Mutations in a minibinder designed against GcrA

The target is the GcrA cell cycle regulator, or possibly one domain of it.

Target sequence: MSKVINYTVEQTESLKSDYLAGVSVETIANAMGKSVRSVVAKLSREGVYTPKAYVGKSGEKPVKKDTVADAIGAVLNMSEPEIESLTKANKTALSKIFVALANSKPV

Starting binder sequence: SRLALKMELESLIRKVRELANGPDPNSPEAREKIEMYVEDALDLLAYMKVLIIENGEDGVFSSEMVRENKREMERYKRWLQQ

The predicted pose of the binder on its target:
Amino acid sequence: MSKVINYTVEQTESLKSDYLAGVSVETIANAMGKSVRSVVAKLSREGVYTPKAYVGKSGEKPVKKDTVADAIGAVLNMSEPEIESLTKANKTALSKIFVALANSKPV
Amino acid sequence: SRLALKMELESLIRKVRELANGPDPNSPEAREKIEMYVEDALDLLAYMKVLIIENGEDGVFSSEMVRENKREMERYKRWLQQ
């Protein structure tokens, strides 16, 4: 039943619903016969994937200037040109901004 | 591995470019294949972006490379809508 190429509309709705309900990407992938890579990619393109780079207390992730800019962009739903401009800023400044956003982001 | 992902991306992009610059880029067959490769490349780029966010850059591919290639693939996607 799985296709070689991509997800049906029904499959897309199902994986988004499962993910938002707290089902792990590993579980979703196994249930649909897809790779974790494919599920993560699809959820990311649908705008619902939450990267594990910041989860409040886990600030152990390495801080890189491009990585921090992308994380800020994900939180703020910034466009690619806006993120590109943001990557030019000092990485320490971006890290401080990201931490502040993570601690105070409105729902 | 990140090198394998980069090689896969380069292969997909090459296939898109070859068809788009080939002898009959507007045939239904060519456009269908270009669409397929563009969507696969966009999926891979989305995953590569997540890897960079979660694990940082490691010198194989960068956020800039991901953004540049995404922009190119999105240009092909807009072209397919003509």

All structures and outcomes described here are computed, and none has been tested by experiment.

The first design, I53G in the binder's second helix, is predicted to be damaging. Ile53 rests against target Pro51 and Asp70, whereas glycine only grazes Pro51, Lys52 and Tyr54, and the binder shifts. A new backbone hydrogen bond from binder Ala46 to target Ser44 apparently cannot replace the branched hydrophobic side chain.

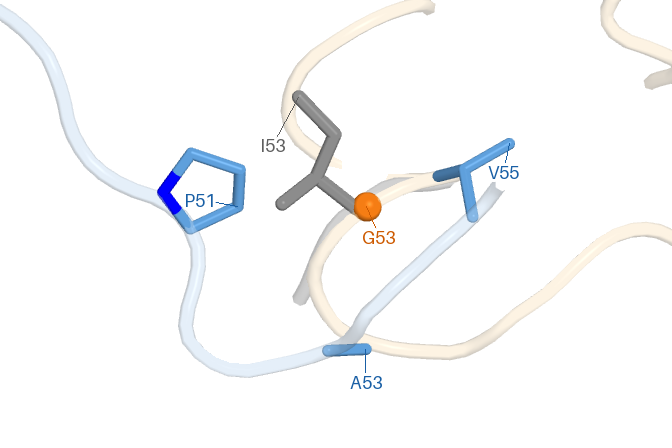
I53G near target Pro51, Ala53 and Val55, with the old binder overlaid on the new pose (old side chain gray, new orange, target residues blue). Here and below, any dashes link polar atoms that lie close in one sampled model; a bond that most other predictions lack is treated as absent in the text.

K49R+E68K improves predicted binding and becomes the incumbent. In helix 2, Lys49 simply lies against target Asp70, while arginine forms a salt bridge with it and hydrogen-bonds to its backbone. Binder Ile53 gains contact with target Tyr54 and a backbone hydrogen bond to Val55, and binder Glu57 bonds to target Thr67. Position 68, in helix 3, stays clear of the target, so arginine's guanidinium group is the likelier cause, although neither mutation is tested alone.

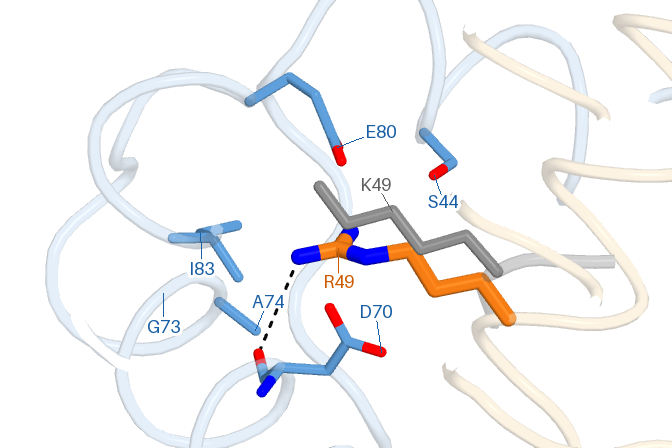
K49R with target Ser44, Asp70, Ala74, Glu80 and Ile83.

L5A+R67W is expected to be a much weaker binder than the incumbent. In helix 1, alanine loses Leu5's faint contact with target Arg37. In helix 3, Arg67 forms salt bridges with target Asp66, Asp70 and Glu80; tryptophan spreads across this patch and hydrogen-bonds to Asp70, but carries no charge. Lost charge pairing probably matters, though the mutations are not separated.

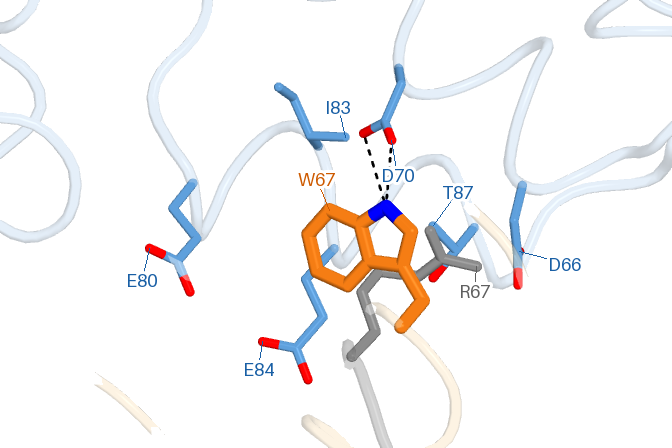
R67W with target Asp66, Asp70, Glu80, Ile83, Glu84 and Thr87.

Predicted affinity is also far lower for V50A+R71H. Val50, in helix 2, sits against target Val40 and Tyr49, but alanine reaches only the tyrosine. Histidine loses the salt bridges from Arg71, in helix 3, to target Glu80 and Glu84. The binder moves, and either reduced hydrophobic packing or the missing charge could contribute.

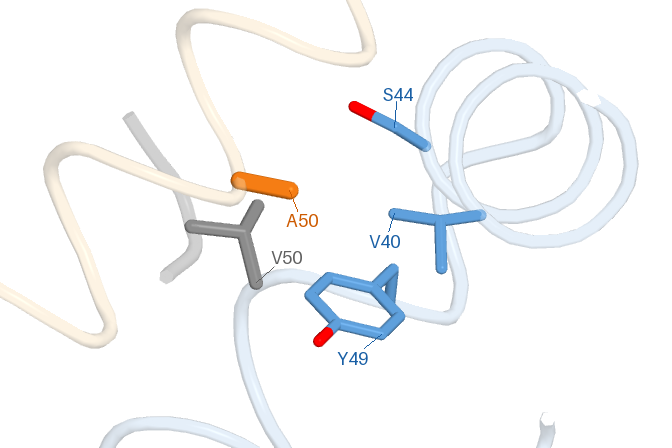
V50A with target Val40, Ser44 and Tyr49.

E54D, in helix 2, reduces predicted binding. Like glutamate, aspartate hydrogen-bonds to target Tyr49 and the Lys52 backbone, but it no longer lies against Pro51. Neighboring binder Ile53 loses its hold on target Tyr54 and Val55, suggesting that glutamate's extra methylene provides the spacing this target loop needs.

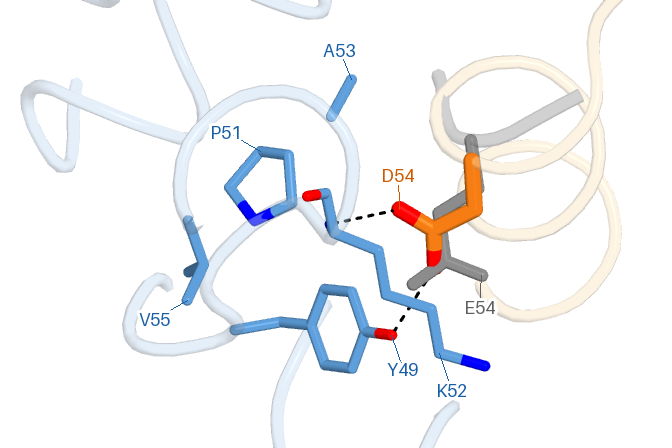
E54D with target Tyr49, Pro51, Lys52, Ala53 and Val55.

I53G, now on the K49R+E68K background, is predicted to be severely damaging. Here Ile53 contacts target Pro51, Tyr54, Asp70 and Ala71 and bonds to the Val55 backbone. Glycine merely brushes Pro51 and Ala53, the binder slips, and binder Glu57 loses target Lys64 and Thr67. The isoleucine seems to brace the surrounding interface.

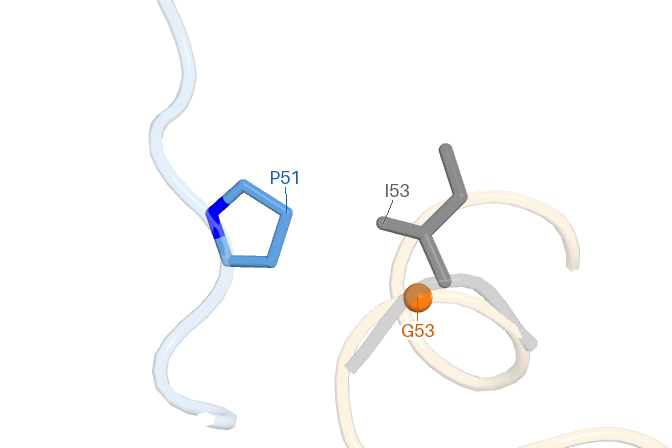
I53G near target Pro51, with the old binder overlaid on the new pose.

With D43N+L44Y, both in helix 2, predicted binding is greatly reduced. In the incumbent, Asp43 forms a salt bridge with target Arg45, and Leu44 skims target Arg37. The mutant cannot be placed reliably, so its contacts are unknown. Neutralizing the aspartate is a plausible cause, but the bulkier tyrosine may contribute.

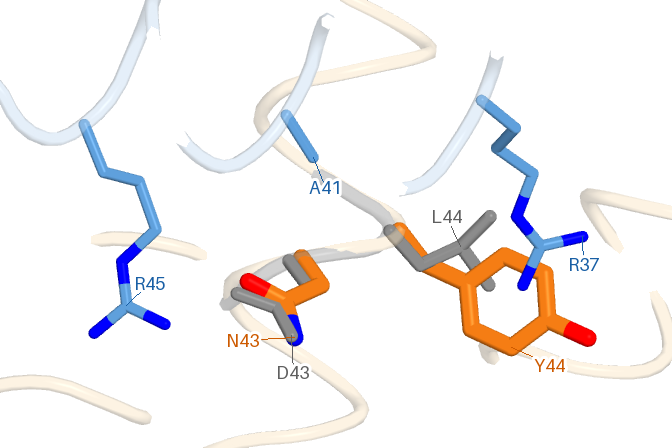
D43N+L44Y overlaid on the earlier design's pose, with target Arg37, Ala41 and Arg45.

M36L+Y47S likewise gives a far lower predicted affinity. Along helix 2, Met36 has only glancing contact with target Ser2 and Val4, while Tyr47 lies against Arg37 and Val40. No dependable binding mode emerges for the mutant. Serine cannot cover the same surface as an aromatic ring, making it the stronger suspect of the pair.

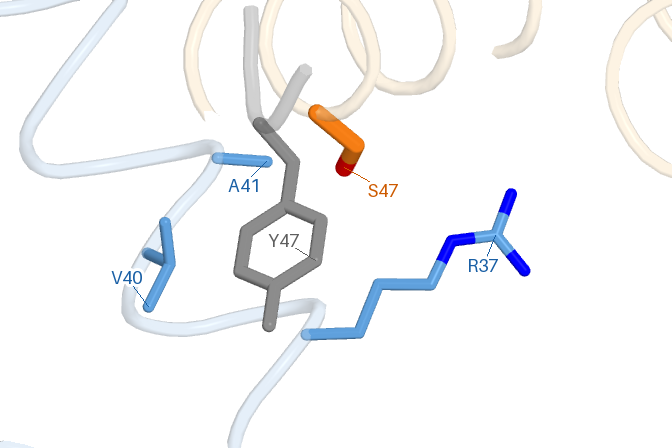
Y47S with target Arg37, Val40 and Ala41.

I53L+K77N is expected to be a weaker binder. Leucine keeps target Pro51 and Ala71 but gives up Tyr54, Asp70 and the Val55 backbone bond. In helix 3, asparagine removes the positive charge of Lys77 from beside target Arg45, which ought to help. The loss therefore suggests that isoleucine's shape matters, although the leucine is not tested alone.

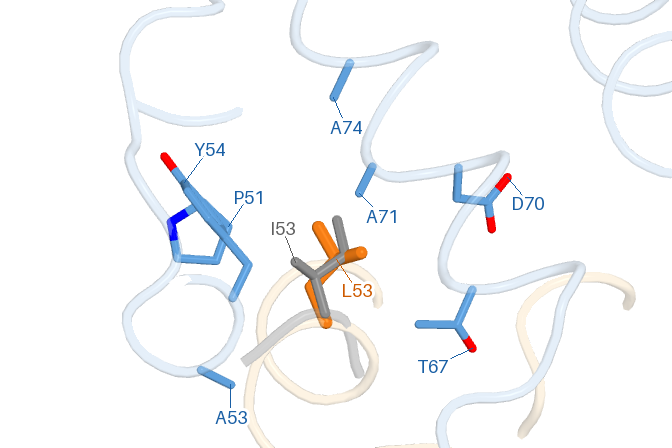
I53L with target Pro51, Tyr54, Thr67, Asp70 and Ala71.

D43W alone is predicted to be highly damaging. It replaces the salt-bridge partner of target Arg45 with a large neutral ring, and the binder's placement becomes uncertain. Both lost charge and crowding could be responsible.

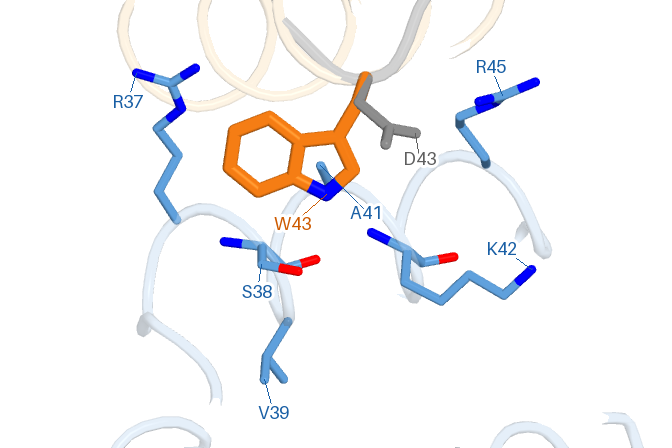
D43W overlaid on the earlier design's pose, with target Arg37, Ala41, Lys42 and Arg45.

E64R, in helix 3, is predicted to be advantageous and is carried forward. Glu64 puts a negative charge near target Asp66, whereas arginine settles against that residue. Replacing repulsion with a complementary charge probably explains the gain.

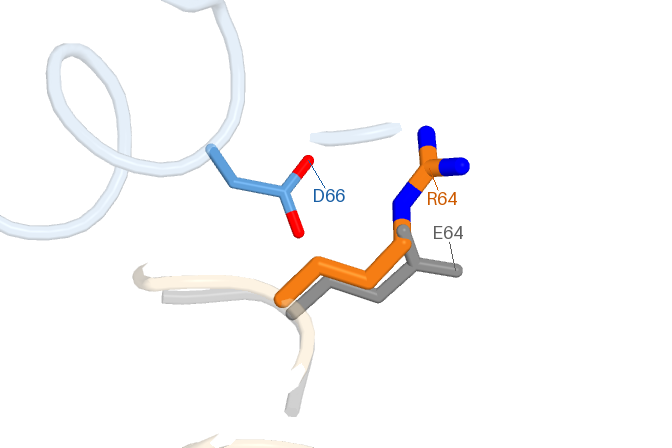
E64R with target Asp66.

On this new incumbent, I53G sharply reduces predicted binding. Glycine retains none of isoleucine's contacts with target Pro51, Tyr54, Val55 and Asp70, and binder Ile52 and Glu57 both let go of target Thr67. Better charge matching in helix 3 evidently does not replace this anchor.

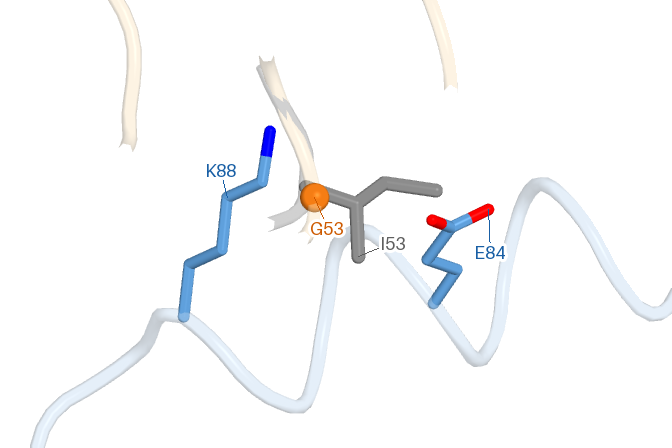
I53G with target Glu84 and Lys88, the old binder overlaid on the new pose.

Predicted affinity is much lower for D43A+E57S. Alanine only brushes target Ala41 and Arg45, without a salt bridge. Serine, in the loop after helix 2, loses Glu57's salt bridge to target Lys64 and hydrogen bond to Thr67. Their shares cannot be separated, but the losses with small, similar-sized and large neutral residues at position 43 point to a need for charge.

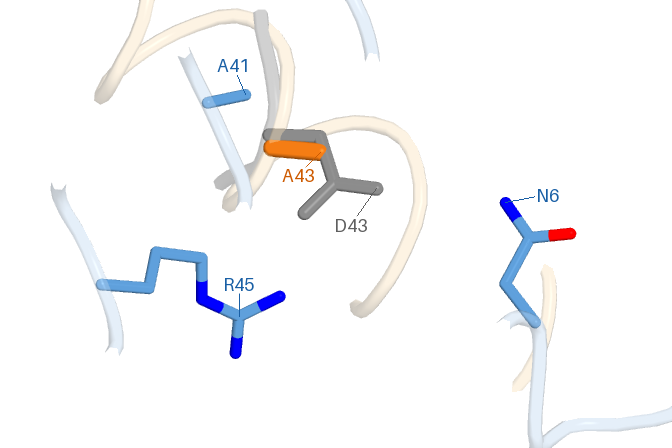
D43A with target Asn6, Ala41 and Arg45.

L44F is predicted to be tolerated, with binding essentially unchanged, and is not retained. Phenylalanine, like leucine, hardly reaches target Arg37. Some contacts elsewhere lapse, including binder Glu8's salt bridge to Arg37, without evident cost. This tolerance of a ring further implicates D43N in the earlier D43N+L44Y result.

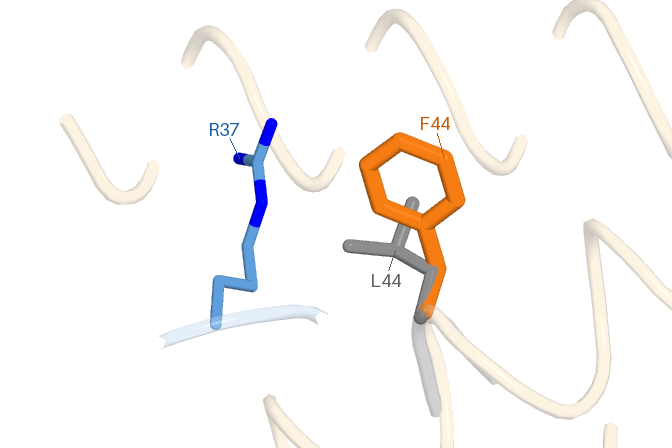
L44F with target Arg37.

E54Y is expected to be a far weaker binder. Tyrosine keeps contact with target Pro51 but loses glutamate's hydrogen bonds to Tyr49 and the Lys52 backbone, and binder Ile53 again parts from target Tyr54 and Val55. Taken with E54D, this suggests that both the carboxylate and its reach matter.

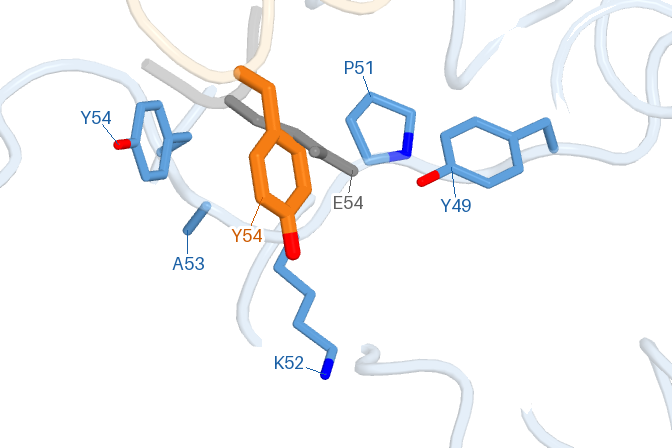
E54Y with target Tyr49, Pro51, Lys52, Ala53 and Tyr54.

N69L+R71L, in helix 3, raises predicted affinity and becomes the incumbent. Position 69 has no persistent target contact before or after, while Leu71 trades arginine's salt bridge with target Glu84 for packing against Glu80. These contacts do not explain the gain, which may reflect leucine's preference for helices. Since Arg71 is dispensable here, V50A becomes the likelier cause of the V50A+R71H loss.

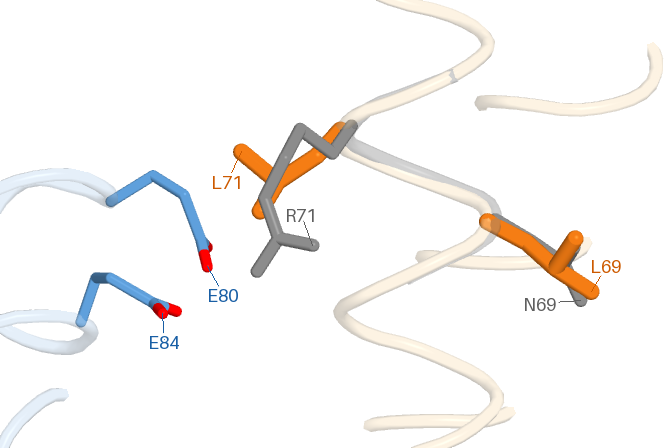
N69L+R71L with target Glu80 and Glu84.

V50W+I53S is predicted to be strongly damaging. The binder adopts another orientation, in which tryptophan reaches beyond target Val40 and Tyr49 to Val25, Glu26 and Val36. Serine loses isoleucine's packing and only skirts target Tyr49, Lys52 and Tyr54. Excess bulk at position 50, a missing anchor at 53, or both may be responsible.

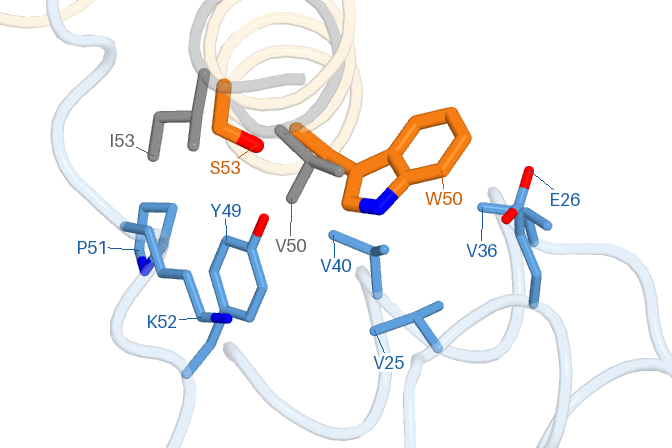
V50W+I53S with target Val25, Glu26, Val36, Val40, Tyr49 and Pro51, the old binder overlaid on the new pose.

Y47Q greatly reduces predicted binding. It removes the ring that covers target Arg37 and Val40, and no credible arrangement of the complex results. As with serine, a flexible or small polar group seems a poor substitute for tyrosine's broad, flat surface.

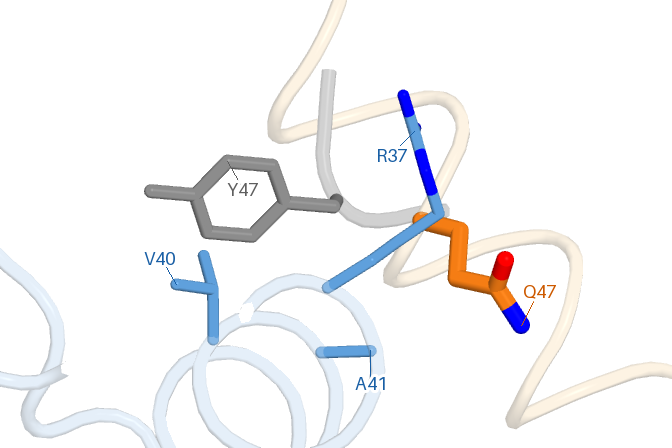
Y47Q with target Arg37, Val40 and Ala41.

The best design overall is K49R+E64R+E68K+N69L+R71L. Its predicted affinity is much higher than that of the starting binder, and its interface is modelled with confidence.

Final binder sequence: SRLALKMELESLIRKVRELANGPDPNSPEAREKIEMYVEDALDLLAYMRVLIIENGEDGVFSSRMVRKLKLEMERYKRWLQQ

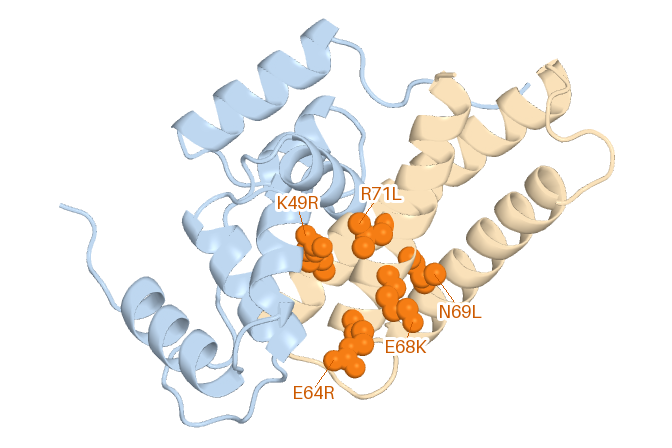
The final complex, with the target pale blue, the binder pale orange and side chains that differ from the start as orange spheres.

Against this target, the predictions favor a closely fitted second helix. Binder position 43 needs an acid facing target Arg45, position 47 an aromatic ring over Arg37 and Val40, and position 53 an isoleucine among Pro51, Tyr54, Asp70 and Ala71. Position 54 calls for glutamate to reach target Tyr49 and the Lys52 backbone. Evidence from paired mutations also supports keeping binder Val50 against target Val40 and Tyr49, and binder Glu57 beside target Lys64 and Thr67.

The acidic target patch of Asp66, Asp70, Glu80 and Glu84 is predicted to prefer arginine at binder positions 49, 64 and 67, all of which form salt bridges in the best design. Leucines at 69 and 71 are favored as a pair, and position 44 accepts leucine or phenylalanine. The predictions argue against negative charge near target Asp66, neutralizing binder Asp43, shrinking Tyr47 or Ile53, and replacing a well-matched charged side chain with a bulky aromatic one.